The binding site on this DUF5615 domain-containing protein from Leptospira poses a problem of mixed chemistry. Nonpolar side chains lie among charged ones, beside a strand with exposed backbone groups, and a binder must make up for the water it displaces from each polar group. The binder here is a 70-residue minibinder. Every structure and outcome below is computed, and none comes from a binding experiment.

Target sequence: MQVKILADENVDFRIIQKLRESGFTVQSVLEDFRSYGDFEILQIAKKSNSILLTLDKDFGEWVFAHKEDPIGIVLLRYHPKEFQEITNTLFKFLDQHGAKLYGKFAVLTVSKVRVREIHL

Starting binder: QNYRDEFGFSNPELLAEYNATRARGKAVVAELRRQGASESAVRKALEFFRRLLFKVIMAEQDQDEAAENQ

Modelled complex:
């Protein structure tokens, strides 16, 4: 499994650290692309063939609308009290699906992951 | 601990809305291409319909989350 993850600036850095410790290649917008706009972040995800990980619904919508190639988008939705649970769900989900996420839009909660094709 | 993997829509009214919107978007894009519209015009049409599709997706997501909290 060689999935790359581009974590948006709103992703808790502890999630990024745990993903890296588990062997995922994770690039952080906050660390490396702090001043980049939405278009530049999309181009980075496209060029690196990365799954975009975000908590920002509006950014997720923008990516969904403006993608030019298959891109995988994972939107996390959780309450701060659920930090451990959502982290575990995310690990299992990425491990199970990996590169199958390209061209798909997934929303993760602690109890459910729903994956939809990005048609059109 | 174990989460559910679900694919597509579970609400048939939202699925129908999604499919109708997708079909409309496909038809508009196909007509624009047949008429020789610019790539910019085609991209704008795609973006418009993708935003409509996204709204349907998040409507179901919001329903799912509301039901889980009850």
């Amino acid at each position: 499994m060689q999935v790359k993850i581009l974590a948006d600036e709103n992703v808790d850095f502890r999630i990024i650290q745990k993903l890296r410790e588990s062997g995922f290649t994770v690039q952080s917008v906050l660390e490396d692309f702090r001043s980049y706009g939405d278009f530049e972040i999309l181009q980075i995800a496209k060029k690196s063939n990365s799954i975009l990980l975000t908590l920002d619904k509006d950014f997720g919508e923008w990516v969904f609308a403006h993608k030019e190639d298959p891109i995988g988008i994972v939107l996390l939705r959780y309450h701060p009290k659920e930090f451990q649970e959502i982290t575990n769900t995310l690990f299992k989900f990425l491990d199970q699906h990996g590169a199958k996420l390209y061209g798909k839009f997934a929303v993760l909660t602690v109890s459910k992951v729903r994956v939809r094709e990005i048609h059109l | 601990q174990n989460y559910r993997d679900e694919f597509g829509f579970s609400n048939p009214e939202l699925l129908a809305e999604y499919n109708a919107t997708r079909a409309r978007g496909k038809a508009v894009v196909a007509e624009l291409r047949r008429q020789g519209a610019s790539e910019s015009a085609v991209r704008k049409a795609l973006e418009f319909f993708r935003r409509l599709l996204f709204k349907v997706i998040m409507a179901e997501q919001d329903q799912d989350e509301a039901a889980e909290n009850q």

Swaps are always in the binder, and residues with three-letter names are the target's unless stated otherwise. Each mutant is compared with the parent sequence, the best design up to that point.

What happens on changing phenylalanine 9 to leucine and glutamate 47 to leucine? The loop phenylalanine rests on Arg116, and the glutamate, in the second helix, on His66. The pair is predicted to be deleterious. Leucine 47 adds contact with Ala65, but leucine 9 only grazes Arg116, and the binder's Gly8 loses its backbone hydrogen bonds, suggesting a loosened loop.

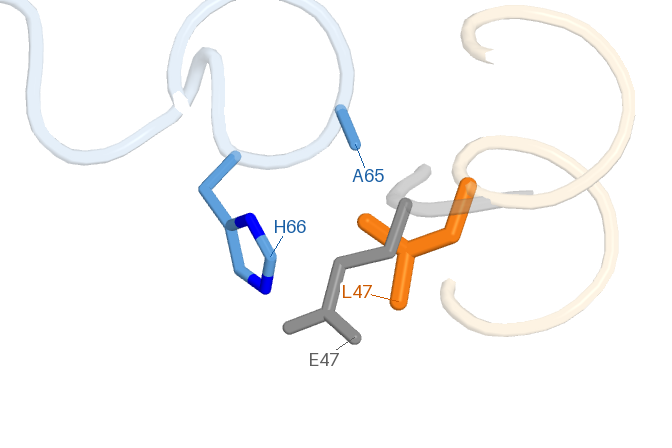
Glutamate 47 to leucine, with the old side chain gray, the new one orange, and target residues Ala65 and His66 blue. Throughout, dashed lines are the polar contacts of just the one model drawn; the text counts only contacts that most of the models share.

How do arginine 4 to glutamate and tyrosine 18 to phenylalanine fare? The arginine's backbone pairs with Ser111 and Val113 near positive Lys112, while the tyrosine hydrogen-bonds to the Glu117 backbone. The mutant is predicted to be neutral. Those bonds disappear, perhaps offset by reduced repulsion and by the phenylalanine meeting Ile118.

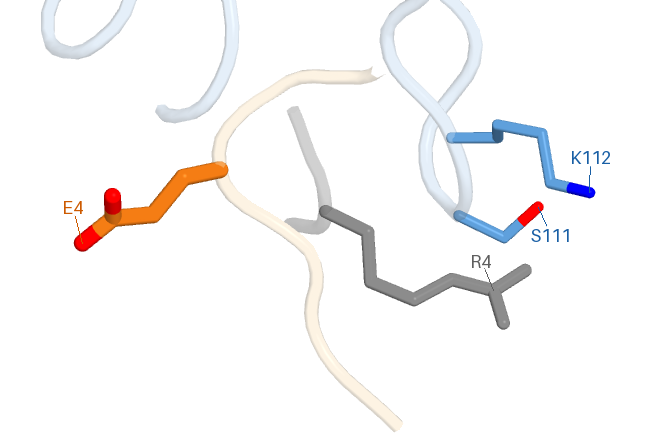
Arginine 4 to glutamate, beside Ser111 and Lys112.

What about aspartate 5 to isoleucine with phenylalanine 9 to arginine? The aspartate, on the binder's strand, hydrogen-bonds to His97, and the ring lies against Arg116. This mutant comes out behind in the prediction. Isoleucine nestles against Phe93, His97 and Val113, but arginine hardly reaches Arg114 and Arg116, which may repel it. The binder's Gly8 again loses its bonds.

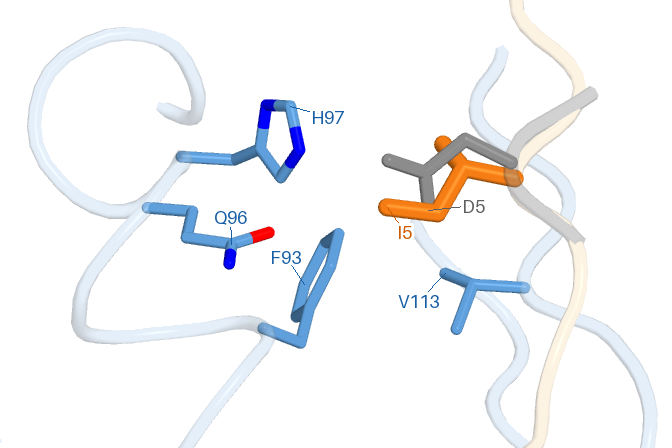
Aspartate 5 to isoleucine, with Phe93, Gln96, His97 and Val113.

What follows from arginine 50 to tryptophan and isoleucine 57 to tryptophan? Both touch Phe64 from the second helix, and the arginine hydrogen-bonds to the backbones of Ala65, Lys67 and Leu120. The swaps are expected to reduce affinity greatly. No reliable binding arrangement emerges, possibly because two bulky rings cannot fit.

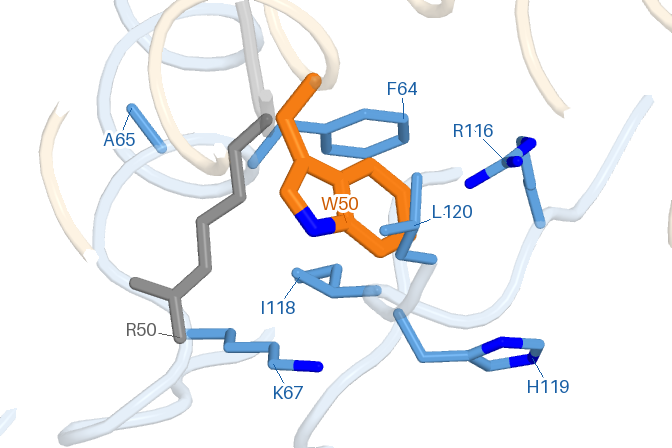
Arginine 50 to tryptophan, near Phe64, Ala65, Lys67 and Leu120.

How does the binder respond to serine 10 to alanine and lysine 55 to glutamate? The serine hydrogen-bonds to Arg114, and the lysine forms a salt bridge with Glu61. The predicted effect is positive, and both swaps join the parent sequence. Local contacts do not explain this, since alanine has no stable partner and glutamate faces a like charge. New contacts elsewhere, including a bond from the binder's Tyr18 to the His119 backbone, may contribute.

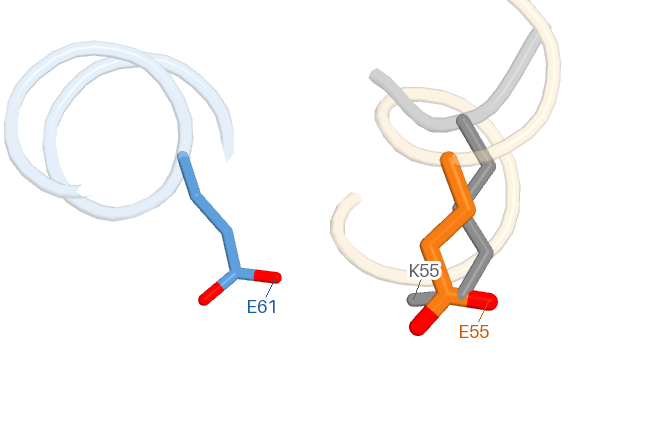
Lysine 55 to glutamate, next to Glu61.

What do phenylalanine 54 to glutamine and isoleucine 57 to glutamine do? The ring covers Gly60, Glu61, Phe64 and Phe105, while the isoleucine meets Phe64, Arg116 and Ile118. Together they are predicted to be strongly deleterious. The binder cannot be placed with confidence, plausibly because polar amides suit this nonpolar patch poorly.

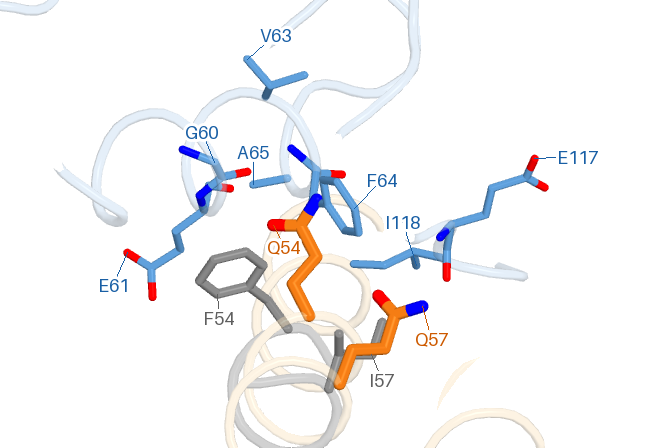
Phenylalanine 54 and isoleucine 57 to glutamine, near Glu61, Phe64 and Ile118, with the mutant overlaid on the parent's pose.

And phenylalanine 7 to lysine with phenylalanine 54 to glycine? The first ring touches Glu117, and the second the patch around Phe64. The mutant falls far behind in the prediction. The binder shifts, lysine finds no lasting contact, and glycine only brushes Phe64. Lost packing and a more flexible helix are likely costs.

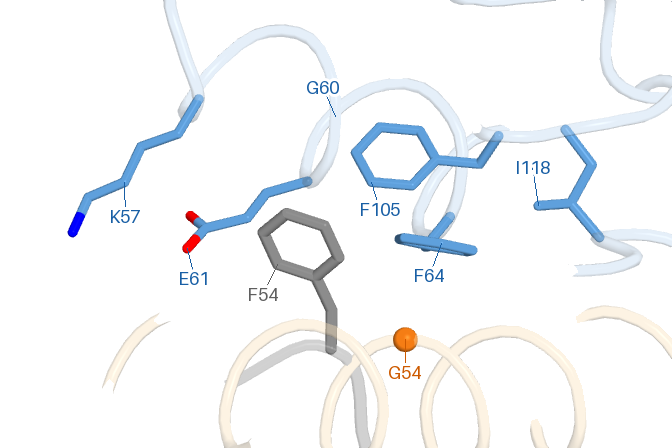
Phenylalanine 54 to glycine, facing Gly60, Glu61, Phe64 and Phe105.

What comes of isoleucine 57 to proline and glutamine 61 to glutamate? The isoleucine sits against Phe64, Arg116 and Ile118, and the glutamine touches Val107 and hydrogen-bonds to Arg116. The predicted effect is strongly negative. There is no dependable pose to inspect, but proline, lacking a backbone amide hydrogen, may disrupt the helix.

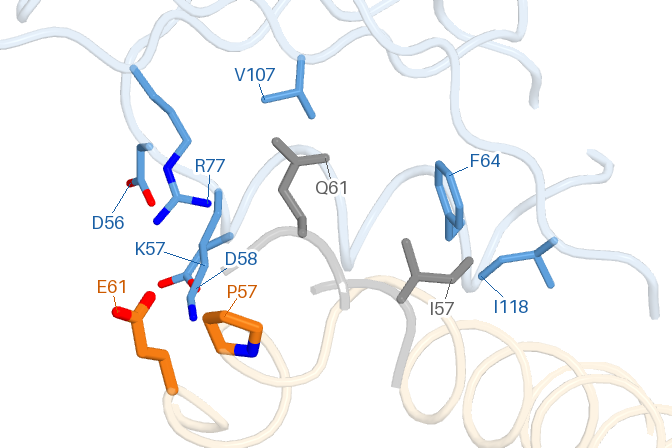
Isoleucine 57 to proline and glutamine 61 to glutamate, overlaid on the parent's pose near Phe64, Arg77 and Val107.

What is the effect of aspartate 64 to asparagine alone? The aspartate forms salt bridges with Lys112 and Arg114. Predicted affinity stays about level. Asparagine gives up both bridges but still leans on Arg114, suggesting that these charge pairs add little overall.

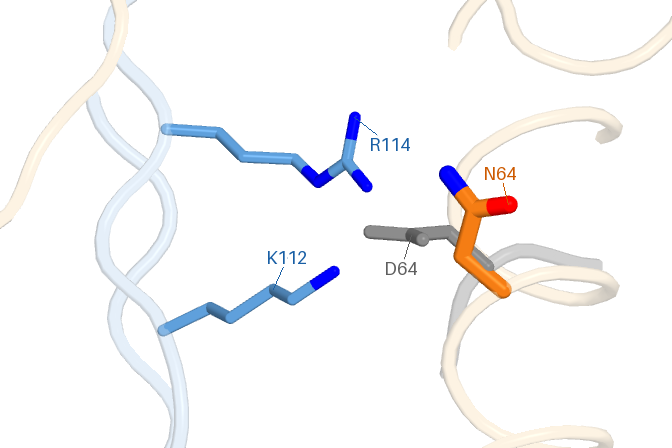
Aspartate 64 to asparagine, with Lys112 and Arg114.

How does glutamate 47 to tyrosine compare? In the parent sequence, the glutamate touches Ala65. The swap is expected to reduce affinity. Tyrosine reaches both Ala65 and His66, as leucine did, so its own contacts offer no explanation. This position may simply prefer a well-hydrated side chain.

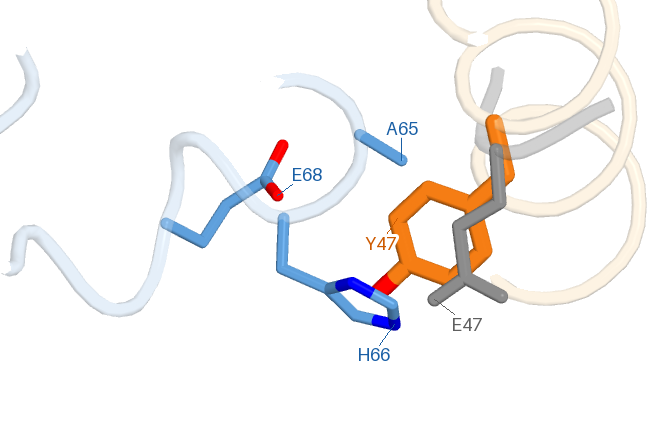
Glutamate 47 to tyrosine, beside Ala65, His66 and Glu68.

What do arginine 4 to glutamate and tyrosine 18 to phenylalanine do in the current parent sequence? Here the arginine lies near Lys112 and Arg114, and the tyrosine hydrogen-bonds to His119. The pair is predicted to be deleterious. Glutamate skims Val113, phenylalanine has no steady partner, and the binder's Arg22 lets go of His119. Unlike before, no Ile118 contact appears, which may account for the difference.

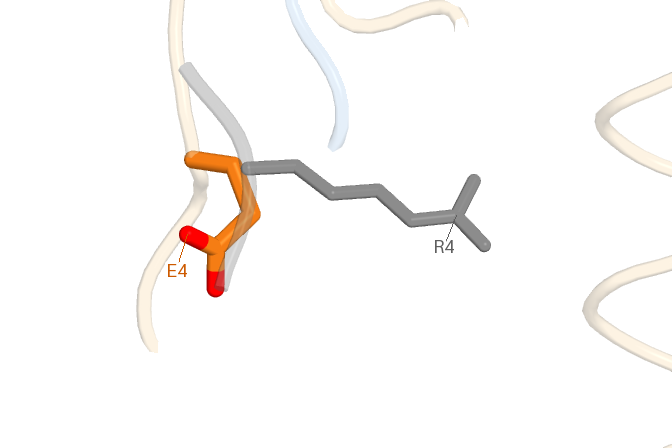
Arginine 4 to glutamate, with the parent overlaid on the mutant's pose and no target residue near enough to draw.

What happens with leucine 53 to phenylalanine? The leucine lies against Ile118 and Leu120. This single swap comes out far behind in the prediction. The ring contacts Phe64 and Leu120, while the binder's Tyr18 and Arg22 lose their bonds to the His119 backbone. The extra bulk may displace the target's tail.

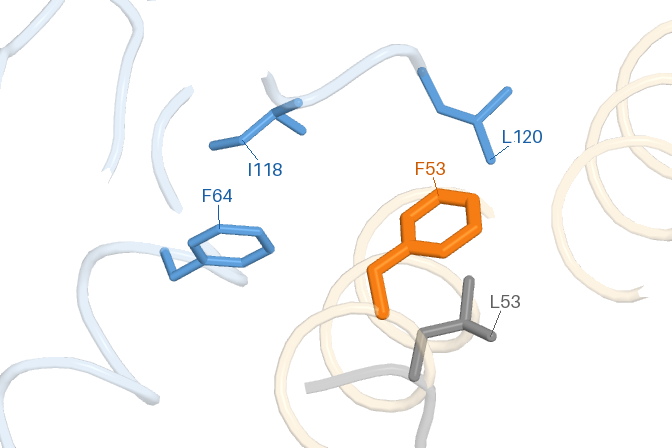
Leucine 53 to phenylalanine, among Phe64, Ile118 and Leu120.

Where does aspartate 5 to valine lead? The aspartate now makes only glancing contact with Arg114. The swap is expected to enhance affinity and is carried forward. Valine settles against Phe93 and His97, and its branched, nonpolar shape probably suits both that surface and the binder's strand. Isoleucine packed similarly, hinting that the accompanying arginine 9 caused the earlier setback.

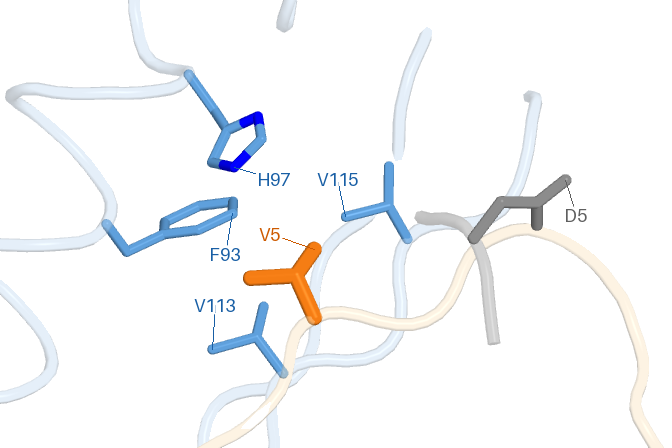
Aspartate 5 to valine, near Phe93, His97, Val113 and Val115, with the parent overlaid on the mutant's pose.

What about glutamine 1 to valine with tyrosine 18 to leucine? The glutamine hydrogen-bonds to Glu85 and Thr89, and the tyrosine to Glu117 and His119. The predicted effect is neutral, so the parent sequence stands. Neither replacement holds a target contact, which suggests these bonds are dispensable in this background.

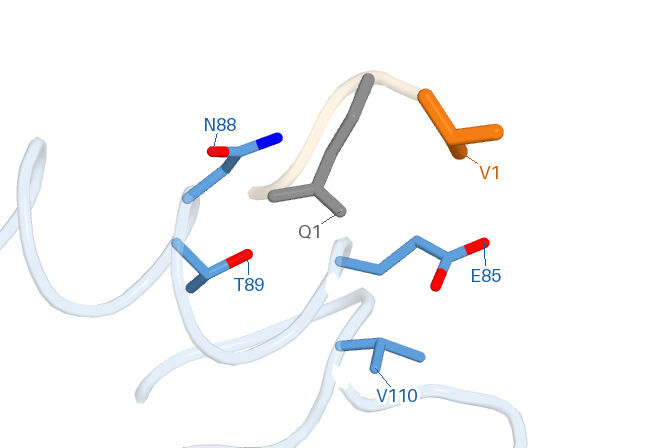
Glutamine 1 to valine, with Glu85, Asn88, Thr89 and Val110.

How do lysine 26 to glutamate and glutamate 60 to aspartate perform? The lysine, in the first helix, just reaches Leu120, and the glutamate forms a salt bridge with Arg116. The mutant comes out ahead in the prediction and becomes the parent sequence. Glutamate 26 rests on Leu120, while aspartate 60 keeps the bridge and also lies against Arg116. A closer fit at either position could be responsible.

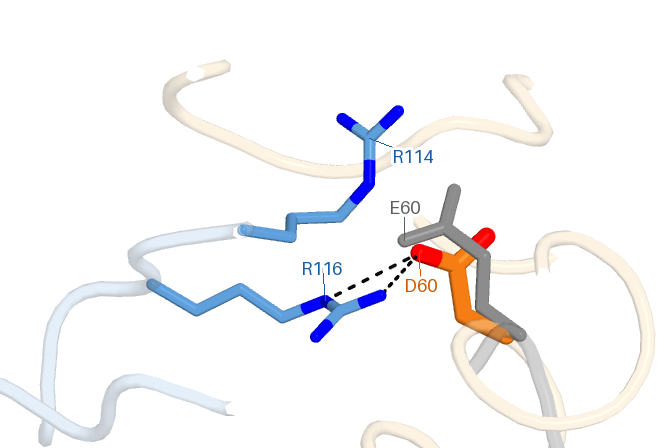
Glutamate 60 to aspartate, beside Arg114 and Arg116.

What results from phenylalanine 7 to glutamate and phenylalanine 54 to alanine? The first now touches Val115, and the second spans Lys57, Gly60, Glu61, Phe64 and Phe105. The predicted effect is negative. Both replacements make only faint contact, so less nonpolar surface is probably buried.

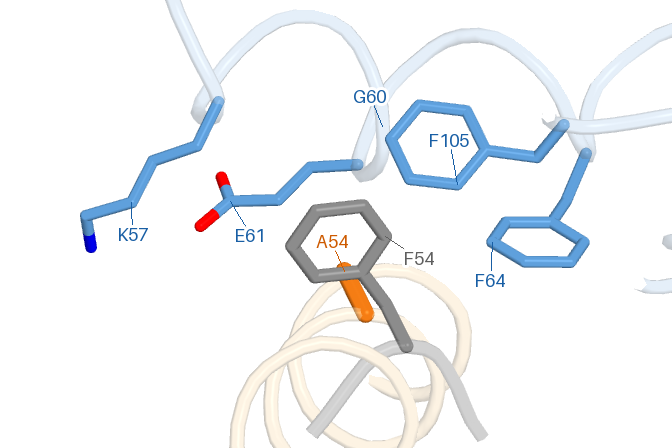
Phenylalanine 54 to alanine, opposite Lys57, Gly60, Glu61, Phe64 and Phe105.

And glycine 8 to tryptophan with isoleucine 57 to methionine? The glycine's backbone bonds to Arg114 and Val115, and the isoleucine contacts Phe64, Phe105 and Arg116. The pair is expected to reduce affinity sharply. Tryptophan loses those bonds and methionine loses Phe105. The loop may need glycine's flexibility, and the patch isoleucine's shape, though neither swap is tested alone.

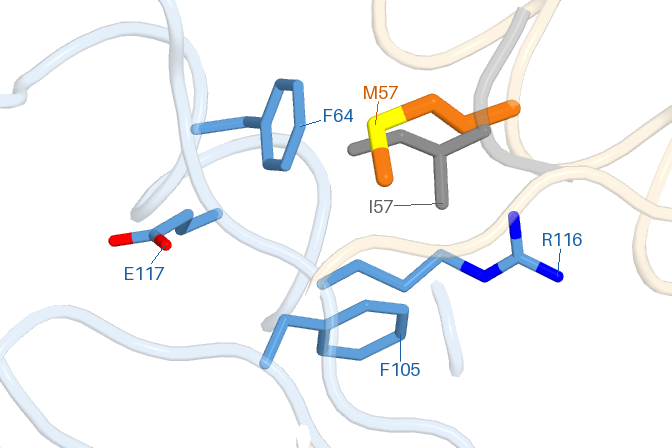
Isoleucine 57 to methionine, with Phe64, Phe105, Arg116 and Glu117.

What do phenylalanine 9 to histidine and arginine 50 to alanine bring? The ring rests on Arg116, and the arginine bonds to the backbones of Ala65, Lys67 and Leu120. This mutant is predicted to be highly deleterious. Histidine scarcely meets Arg116, and alanine still touches Phe64 and Ala65 but loses the hydrogen bonds, probably releasing a tie between the target's helix and tail.

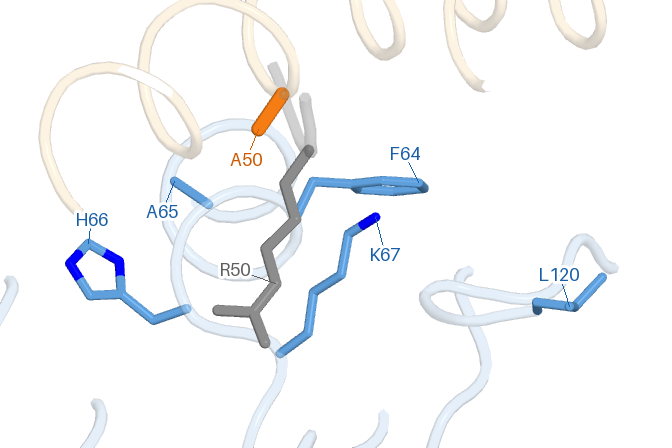
Arginine 50 to alanine, near Phe64, Ala65, Lys67 and Leu120.

The best design combines aspartate 5 to valine, serine 10 to alanine, lysine 26 to glutamate, lysine 55 to glutamate and glutamate 60 to aspartate. It comes out far ahead of the start in the prediction, with a confidently modelled interface.

Final binder: QNYRVEFGFANPELLAEYNATRARGEAVVAELRRQGASESAVRKALEFFRRLLFEVIMADQDQDEAAENQ

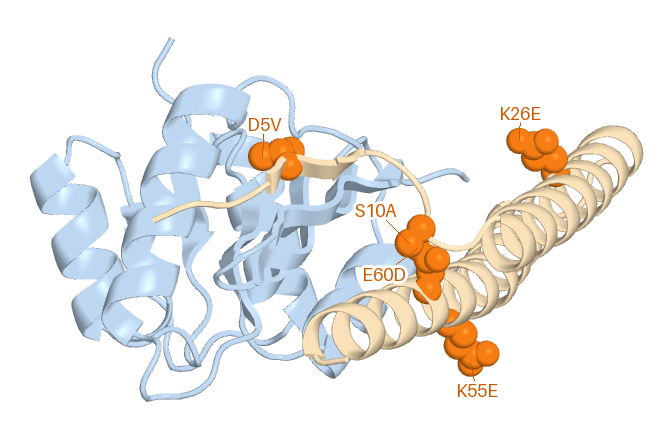
The whole final complex, with the target pale blue, the binder pale orange, and side chains that differ from the start as orange spheres.

The predictions favor a binder that lays a helix across Phe64 and Phe105 and pairs a strand with the backbone from Ser111 to Val115. On the binder's helix, they favor aromatic Phe54, aliphatic Leu53 and Ile57, and Arg50 for hydrogen bonds to the target's backbone. On its strand and loop, they favor nonpolar Val5, flexible Gly8 and aromatic Phe9. An acid at binder position 60 complements Arg116, although not every salt bridge matters, as position 64 shows. Most of these preferences rest on paired swaps, so individual contributions remain uncertain.

The predictions argue against aromatic bulk at binder positions 47 and 53, small or polar residues at 54, proline or other reshaping at 57, replacing the arginine at 50, and disturbing the loop at 8 and 9.